Side-chain edits in a minibinder against UPF0102 protein WH95_09040

The target was WH95_09040, a UPF0102 family protein from Rhodospirillales. Its binding site combined a helical stretch near the amino terminus with a loop near the other end of the chain, presenting aromatic and aliphatic side chains bordered by basic ones.

Target sequence: MSDFFLKKIKKNSYRTGRYAETFAAIYLRCKGYQILARNYKTKVGEIDLIAKKKSLICFLEIKKRKNLETASQAIHQKQQRRIIHAAEYFLKQNPFYQDFDKRFDAVLIGATVFPYHIKNAWHVH

Starting sequence of the 90-residue minibinder: MFNLSPEDRIIFESLTRFYLATFRVLLERLENGEDPENLREEFKEVYEIFEELFFDFFPDVEEFRDLREYIRRMLRERYEEFMREVERRE

Predicted complex (target, then binder):
Amino acid sequence: MSDFFLKKIKKNSYRTGRYAETFAAIYLRCKGYQILARNYKTKVGEIDLIAKKKSLICFLEIKKRKNLETASQAIHQKQQRRIIHAAEYFLKQNPFYQDFDKRFDAVLIGATVFPYHIKNAWHVH
Amino acid sequence: MFNLSPEDRIIFESLTRFYLATFRVLLERLENGEDPENLREEFKEVYEIFEELFFDFFPDVEEFRDLREYIRRMLRERYEEFMREVERRE
Repeated sequence: MSDFFLKKIKKNSYRTGRYAETFAAIYLRCKGYQILARNYKTKVGEIDLIAKKKSLICFLEIKKRKNLETASQAIHQKQQRRIIHAAEYFLKQNPFYQDFDKRFDAVLIGATVFPYHIKNAWHVH
Repeated sequence: MFNLSPEDRIIFESLTRFYLATFRVLLERLENGEDPENLREEFKEVYEIFEELFFDFFPDVEEFRDLREYIRRMLRERYEEFMREVERRE
């Protein structure tokens, strides 16, 4: 792939980044997930998408290519802790799901609109 | 047929491929016995979302007139095909 095409791919990433949540939500619904919440915000953290499939609840972070290239591991870990805190709050507010299996996932959106789903992207430590 | 910039062509082709992949996945779930009415509502919502996305990237200006007509027809053809498959199972 020439440098010309790589520059075009980066430019398209800015345009597609506006719709990253929508693309992720469509992808998950096609894979049989039910979206329970979008942009779930609490005082202690926030979660981009919360979805379920059968007895599994997924708490998902949507990662854009630009953010991945610039994020340090320490900043990434702090963001993960905020997601975990918001997930705990969600489960407290929705007791029906407390016995479901829980998973923390990521969805990558880059130059194309086609999402890449990473299951078990991090664990509670 | 359409004189798109390289950037616009990538977006158009990516959105088209994604819509068609969604059609194929939902059709497979329908063929595997999932509730036809639930899948009807799901694809209707998907169709409406993709229509909005396509036309946000390709707004209503003379430059995109023919492309927008092609997009409208392409989206509707898969939508109508899916609805016919749902009706066969109702």

All structures and binding outcomes here came from computed predictions, not measurements.

On the binder's first helix, Phe18 lay against target Phe23, Ile26, Tyr27 and loop residues Val113 to Pro115. The second helix covered target Tyr19, Phe23 and Ile26, and its Glu45 formed a salt bridge with target Arg29. Each step made one edit to the working design, the best variant so far, and was judged against it.

The first edit, Ile10→Lys, replaced a first-helix residue that had no consistent contact with the target. Predicted affinity was lower, and the variant could not be placed on the target reliably. The contacts did not explain the loss.

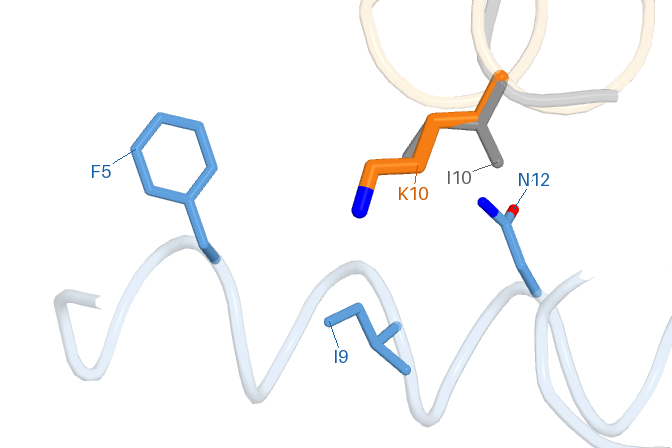
Ile10→Lys overlaid on the earlier pose near target Phe5, Ile9 and Asn12, with the old side chain gray, the new one orange and target residues blue. These views use one predicted model apiece and draw its polar contacts as dashes; the description keeps to bonds found in a majority of the models.

Phe57→Trp enlarged a second-helix ring that rested against target Arg15 and Tyr19. The edit was expected to hurt, and Phe57 stayed. No dependable model of the complex emerged; the larger indole may have fitted poorly beside those residues.

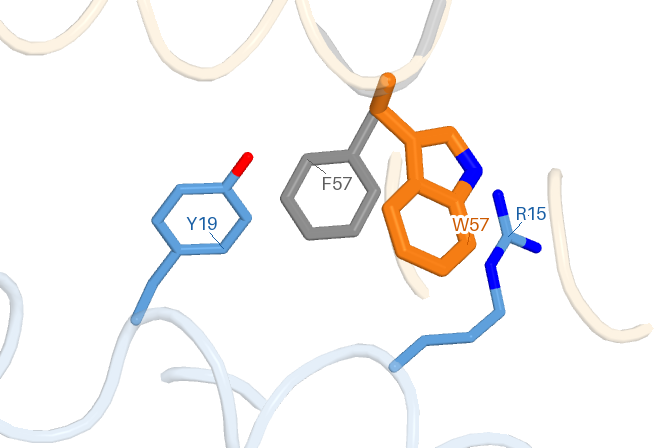
Phe57→Trp overlaid on the earlier pose, with target Arg15 and Tyr19.

Leu53→Tyr altered a second-helix residue nestled against target Tyr19 and Phe23. The variant was predicted to bind far more weakly and was set aside. Its placement was uncertain, but a rigid ring with a polar hydroxyl plausibly crowded a nonpolar space suited to leucine.

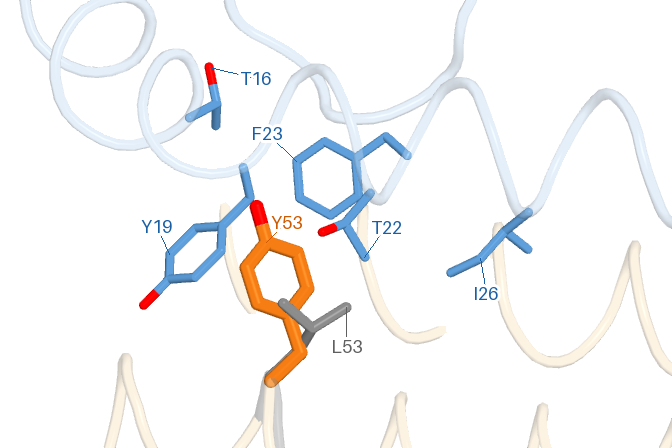
Leu53→Tyr overlaid on the earlier pose, with target residues including Tyr19 and Phe23.

Asp56→Val exchanged a second-helix carboxylate that lay against target Tyr19 and hydrogen-bonded to it. This was predicted to weaken binding, and the binder's position became unclear. Valine's side chain cannot form hydrogen bonds, which may account for the loss, and Asp56 was retained.

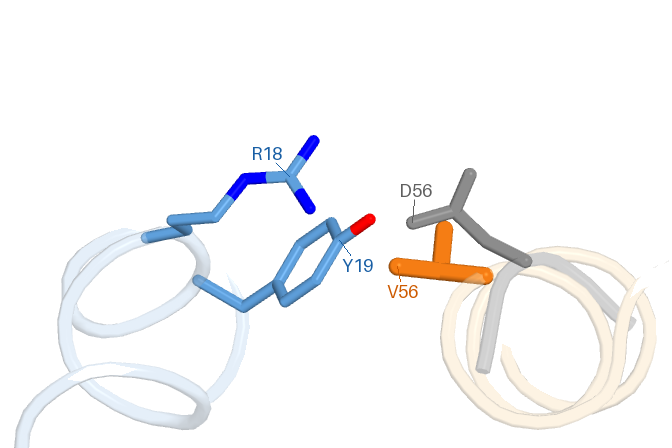
Asp56→Val overlaid on the earlier pose, with target Arg18 and Tyr19.

Back on the first helix, Asp8→Trp replaced a residue that only grazed target Arg15. Predicted affinity fell, so the edit was dropped. No trustworthy arrangement was found, although trading a negative charge for bulk near an arginine could have cost some attraction.

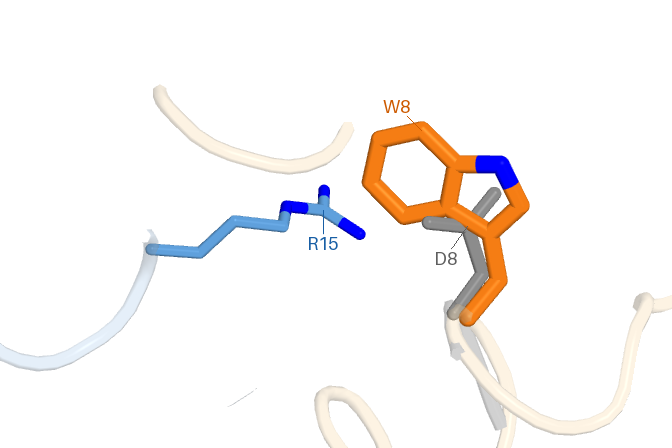
Asp8→Trp overlaid on the earlier pose, with target Arg15.

Phe50→Trp enlarged a second-helix side chain in contact with target Ile26. The variant was predicted to bind more weakly, and Phe50 remained. The modelled complex was unreliable; one possibility was that the extra bulk disturbed the packing around target Ile26.

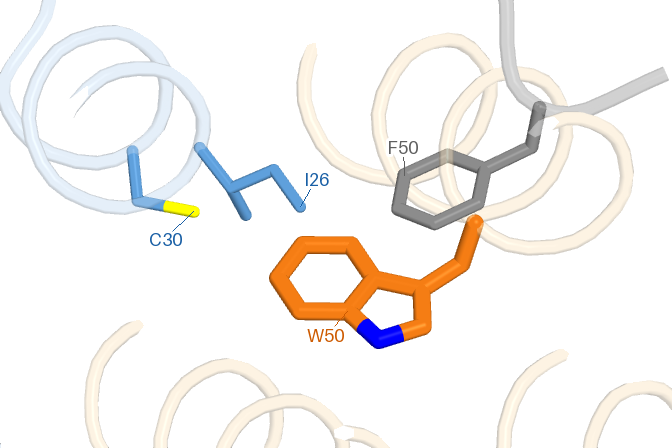
Phe50→Trp with target Ile26 and Cys30.

Ile10→Trp returned to the isoleucine that lacked a regular partner on the target. This edit was expected to hurt, and it left the binding geometry unresolved. Since both a charged and an aromatic replacement fared worse, a medium-sized aliphatic residue may have suited the position. The starting sequence remained the working design.

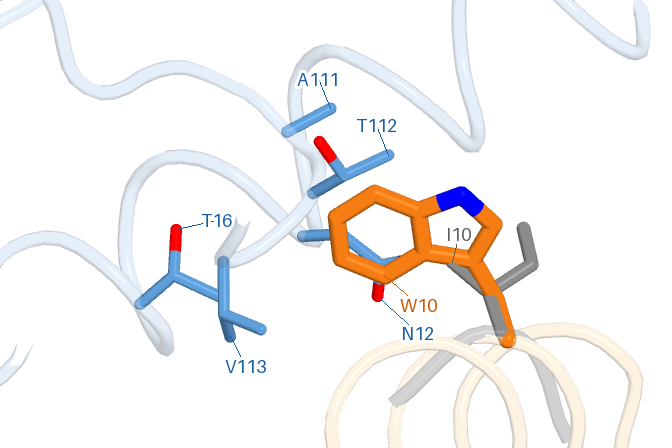
Ile10→Trp overlaid on the earlier pose, with target residues including Asn12, Thr112 and Val113.

Ala21→Val added two methyl groups to a first-helix residue that scarcely reached target Phe114. Predicted affinity was much higher, and the edit entered the working design. Valine sat against the Phe114 ring, suggesting that it filled nonpolar space that alanine had left open.

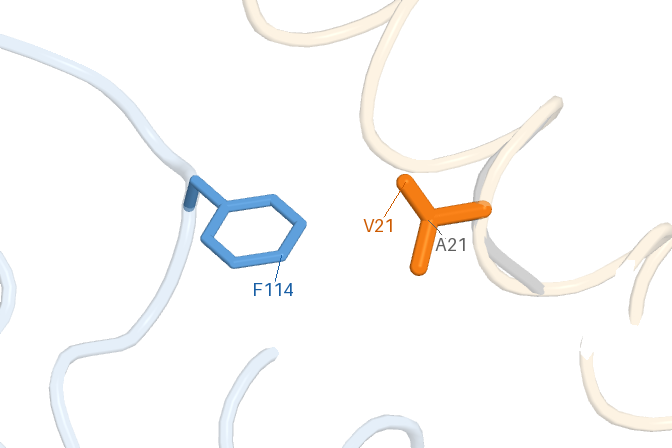
Ala21→Val with target Phe114, the old binder overlaid on the new pose.

Glu42→Phe changed a second-helix residue that brushed target Arg29 and Cys30. The variant was predicted to bind more tightly and was carried forward. The ring packed against both residues, probably covering the cysteine and the arginine's hydrocarbon stem better than glutamate had.

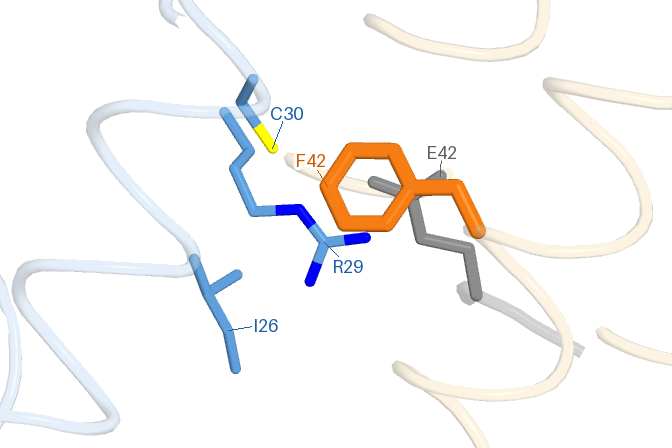
Glu42→Phe with target Ile26, Arg29 and Cys30.

Phe42→Arg then replaced that ring where it met target Arg29 and Cys30. The edit was predicted to weaken binding greatly, so Phe42 stayed. The new arginine still touched target Arg29 but no longer Cys30, and repulsion between the two nearby positive charges was a likely cause of the loss. Elsewhere, binder Leu26 gained contact with target Cys30, while binder Leu15 lost target Phe23.

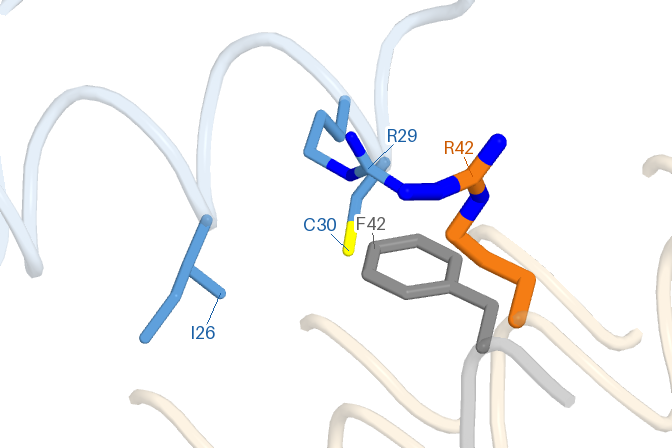
Phe42→Arg with target Ile26, Arg29 and Cys30.

Val25→Ala trimmed a first-helix side chain lying against target Cys30. Predicted affinity was essentially unchanged, and the working design kept valine. Alanine hardly reached the cysteine, so this contact probably contributed little while other binder residues surrounded it.

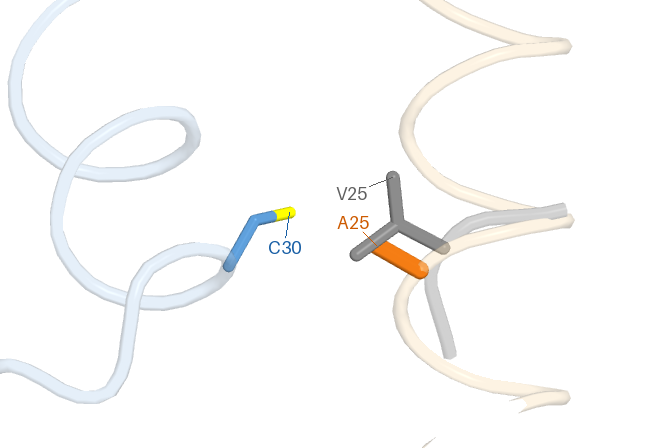
Val25→Ala with target Cys30.

Ile11→Lys put a charge where the first helix touched target Asn12. It was expected neither to help nor to hurt and was not adopted. Lysine found no lasting partner. Binder Glu7 also lost its contact with target Asn12, binder Asp56 its salt bridge with target Arg18, and binder Phe57 its backbone hydrogen bond to target Arg15. These peripheral interactions apparently carried little weight.

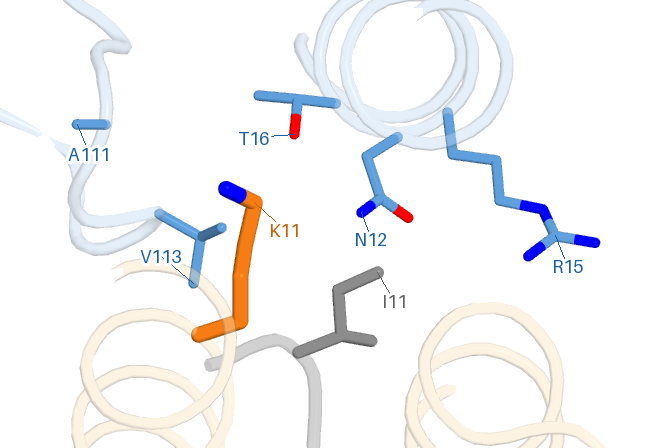
Ile11→Lys with target residues including Asn12, Arg15 and Thr16.

Val21→Trp enlarged the valine introduced earlier, which had no persistent target contact in the model of the current working design. The edit was predicted to strengthen binding and was kept. Tryptophan reached target Tyr27, Cys30, Lys31 and Phe114, and binder Leu26 came against target Cys30. The broad indole probably helped by spanning the target's helix and loop, a distance too great for alanine or valine.

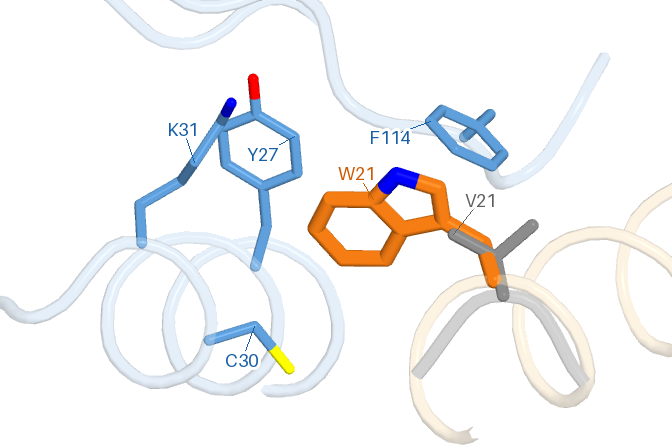
Val21→Trp with target Tyr27, Cys30, Lys31 and Phe114.

Asp8→Met removed a carboxylate that by now formed a salt bridge with target Arg15. The variant was predicted to bind about as tightly, and Asp8 remained. Methionine only skimmed target Asn12, so the bridge seemed dispensable. The earlier loss with tryptophan may therefore have reflected its bulk, or a less tolerant starting design, more than the missing charge.

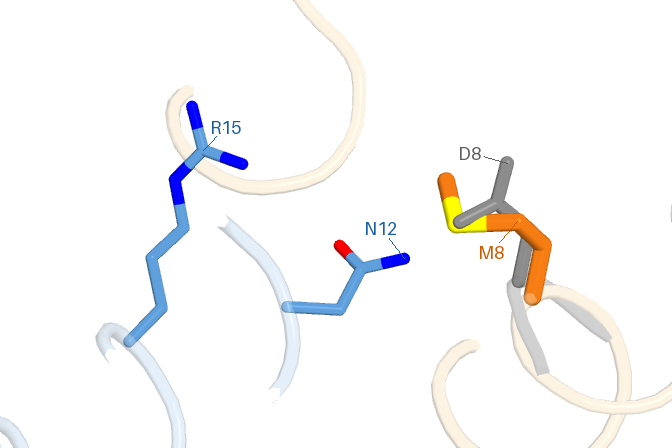
Asp8→Met with target Asn12 and Arg15.

Thr22→Val swapped a hydroxyl for a methyl on a first-helix residue touching target Cys30. Predicted affinity stayed about level, and threonine was retained. Valine preserved the contact, presumably because the two have similar shapes, although binder Leu26 lost its own contact with that cysteine.

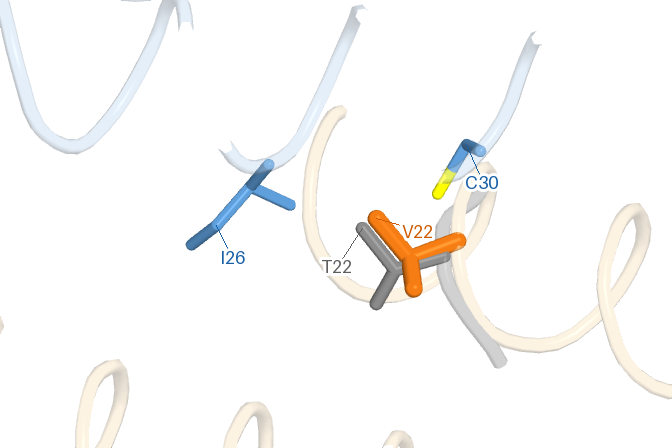
Thr22→Val with target Ile26 and Cys30.

Glu7→Asn shortened and neutralized a first-helix residue resting on target Asn12. No appreciable change in binding was predicted, and the edit was not kept. Asparagine made no regular contact, again suggesting that this edge of the site mattered little.

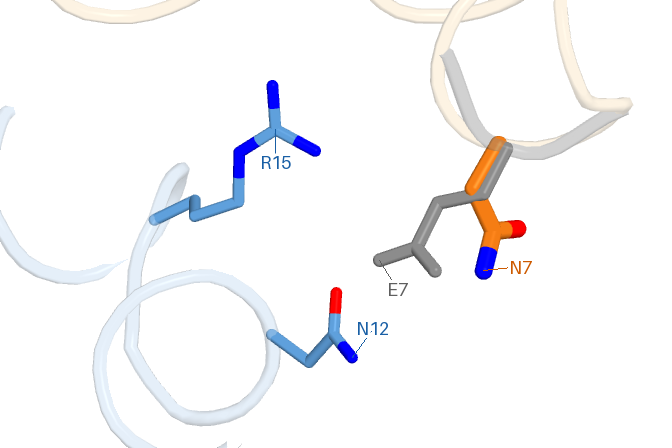
Glu7→Asn with target Asn12 and Arg15.

The best design overall differed from the start by Ala21→Trp/Glu42→Phe. It was predicted to bind far more tightly than the starting design, and its interface was modelled with confidence.

Final sequence: MFNLSPEDRIIFESLTRFYLWTFRVLLERLENGEDPENLREFFKEVYEIFEELFFDFFPDVEEFRDLREYIRRMLRERYEEFMREVERRE

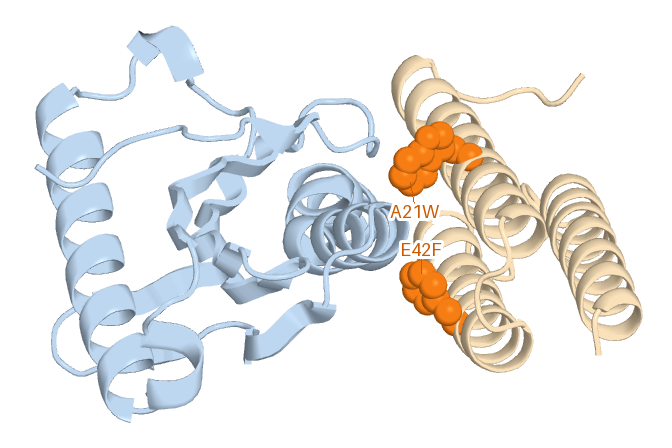
The whole final complex, with the target pale blue, the binder pale orange and the side chains that differ from the start as orange spheres.

For this target, the predictions favored a nonpolar binder face covering target Phe23, Ile26, Tyr27, Cys30 and Phe114. Binder Phe18 lay at its center, although it was never varied. The gains came from a large aromatic at binder position 21, bridging the target's helix and loop, and a phenyl ring at position 42, against target Arg29 and Cys30. In the starting design, binder Ile10, Phe50, Leu53, Phe57 and the hydrogen-bonding Asp56 were each preferred to the replacements tried. Binder positions 7, 8, 11, 22 and 25 each tolerated an edit in later designs, without predicted gain.

The predictions argued most strongly against a positive charge at binder position 42 and against tyrosine in place of the aliphatic Leu53. They also disfavored lysine at 10, valine at 56 and tryptophan at 8, 10, 50 or 57. Added bulk was favored where a side chain fell just short of nonpolar target surface, and disfavored at the second-helix positions where a hydrophobic residue already met it.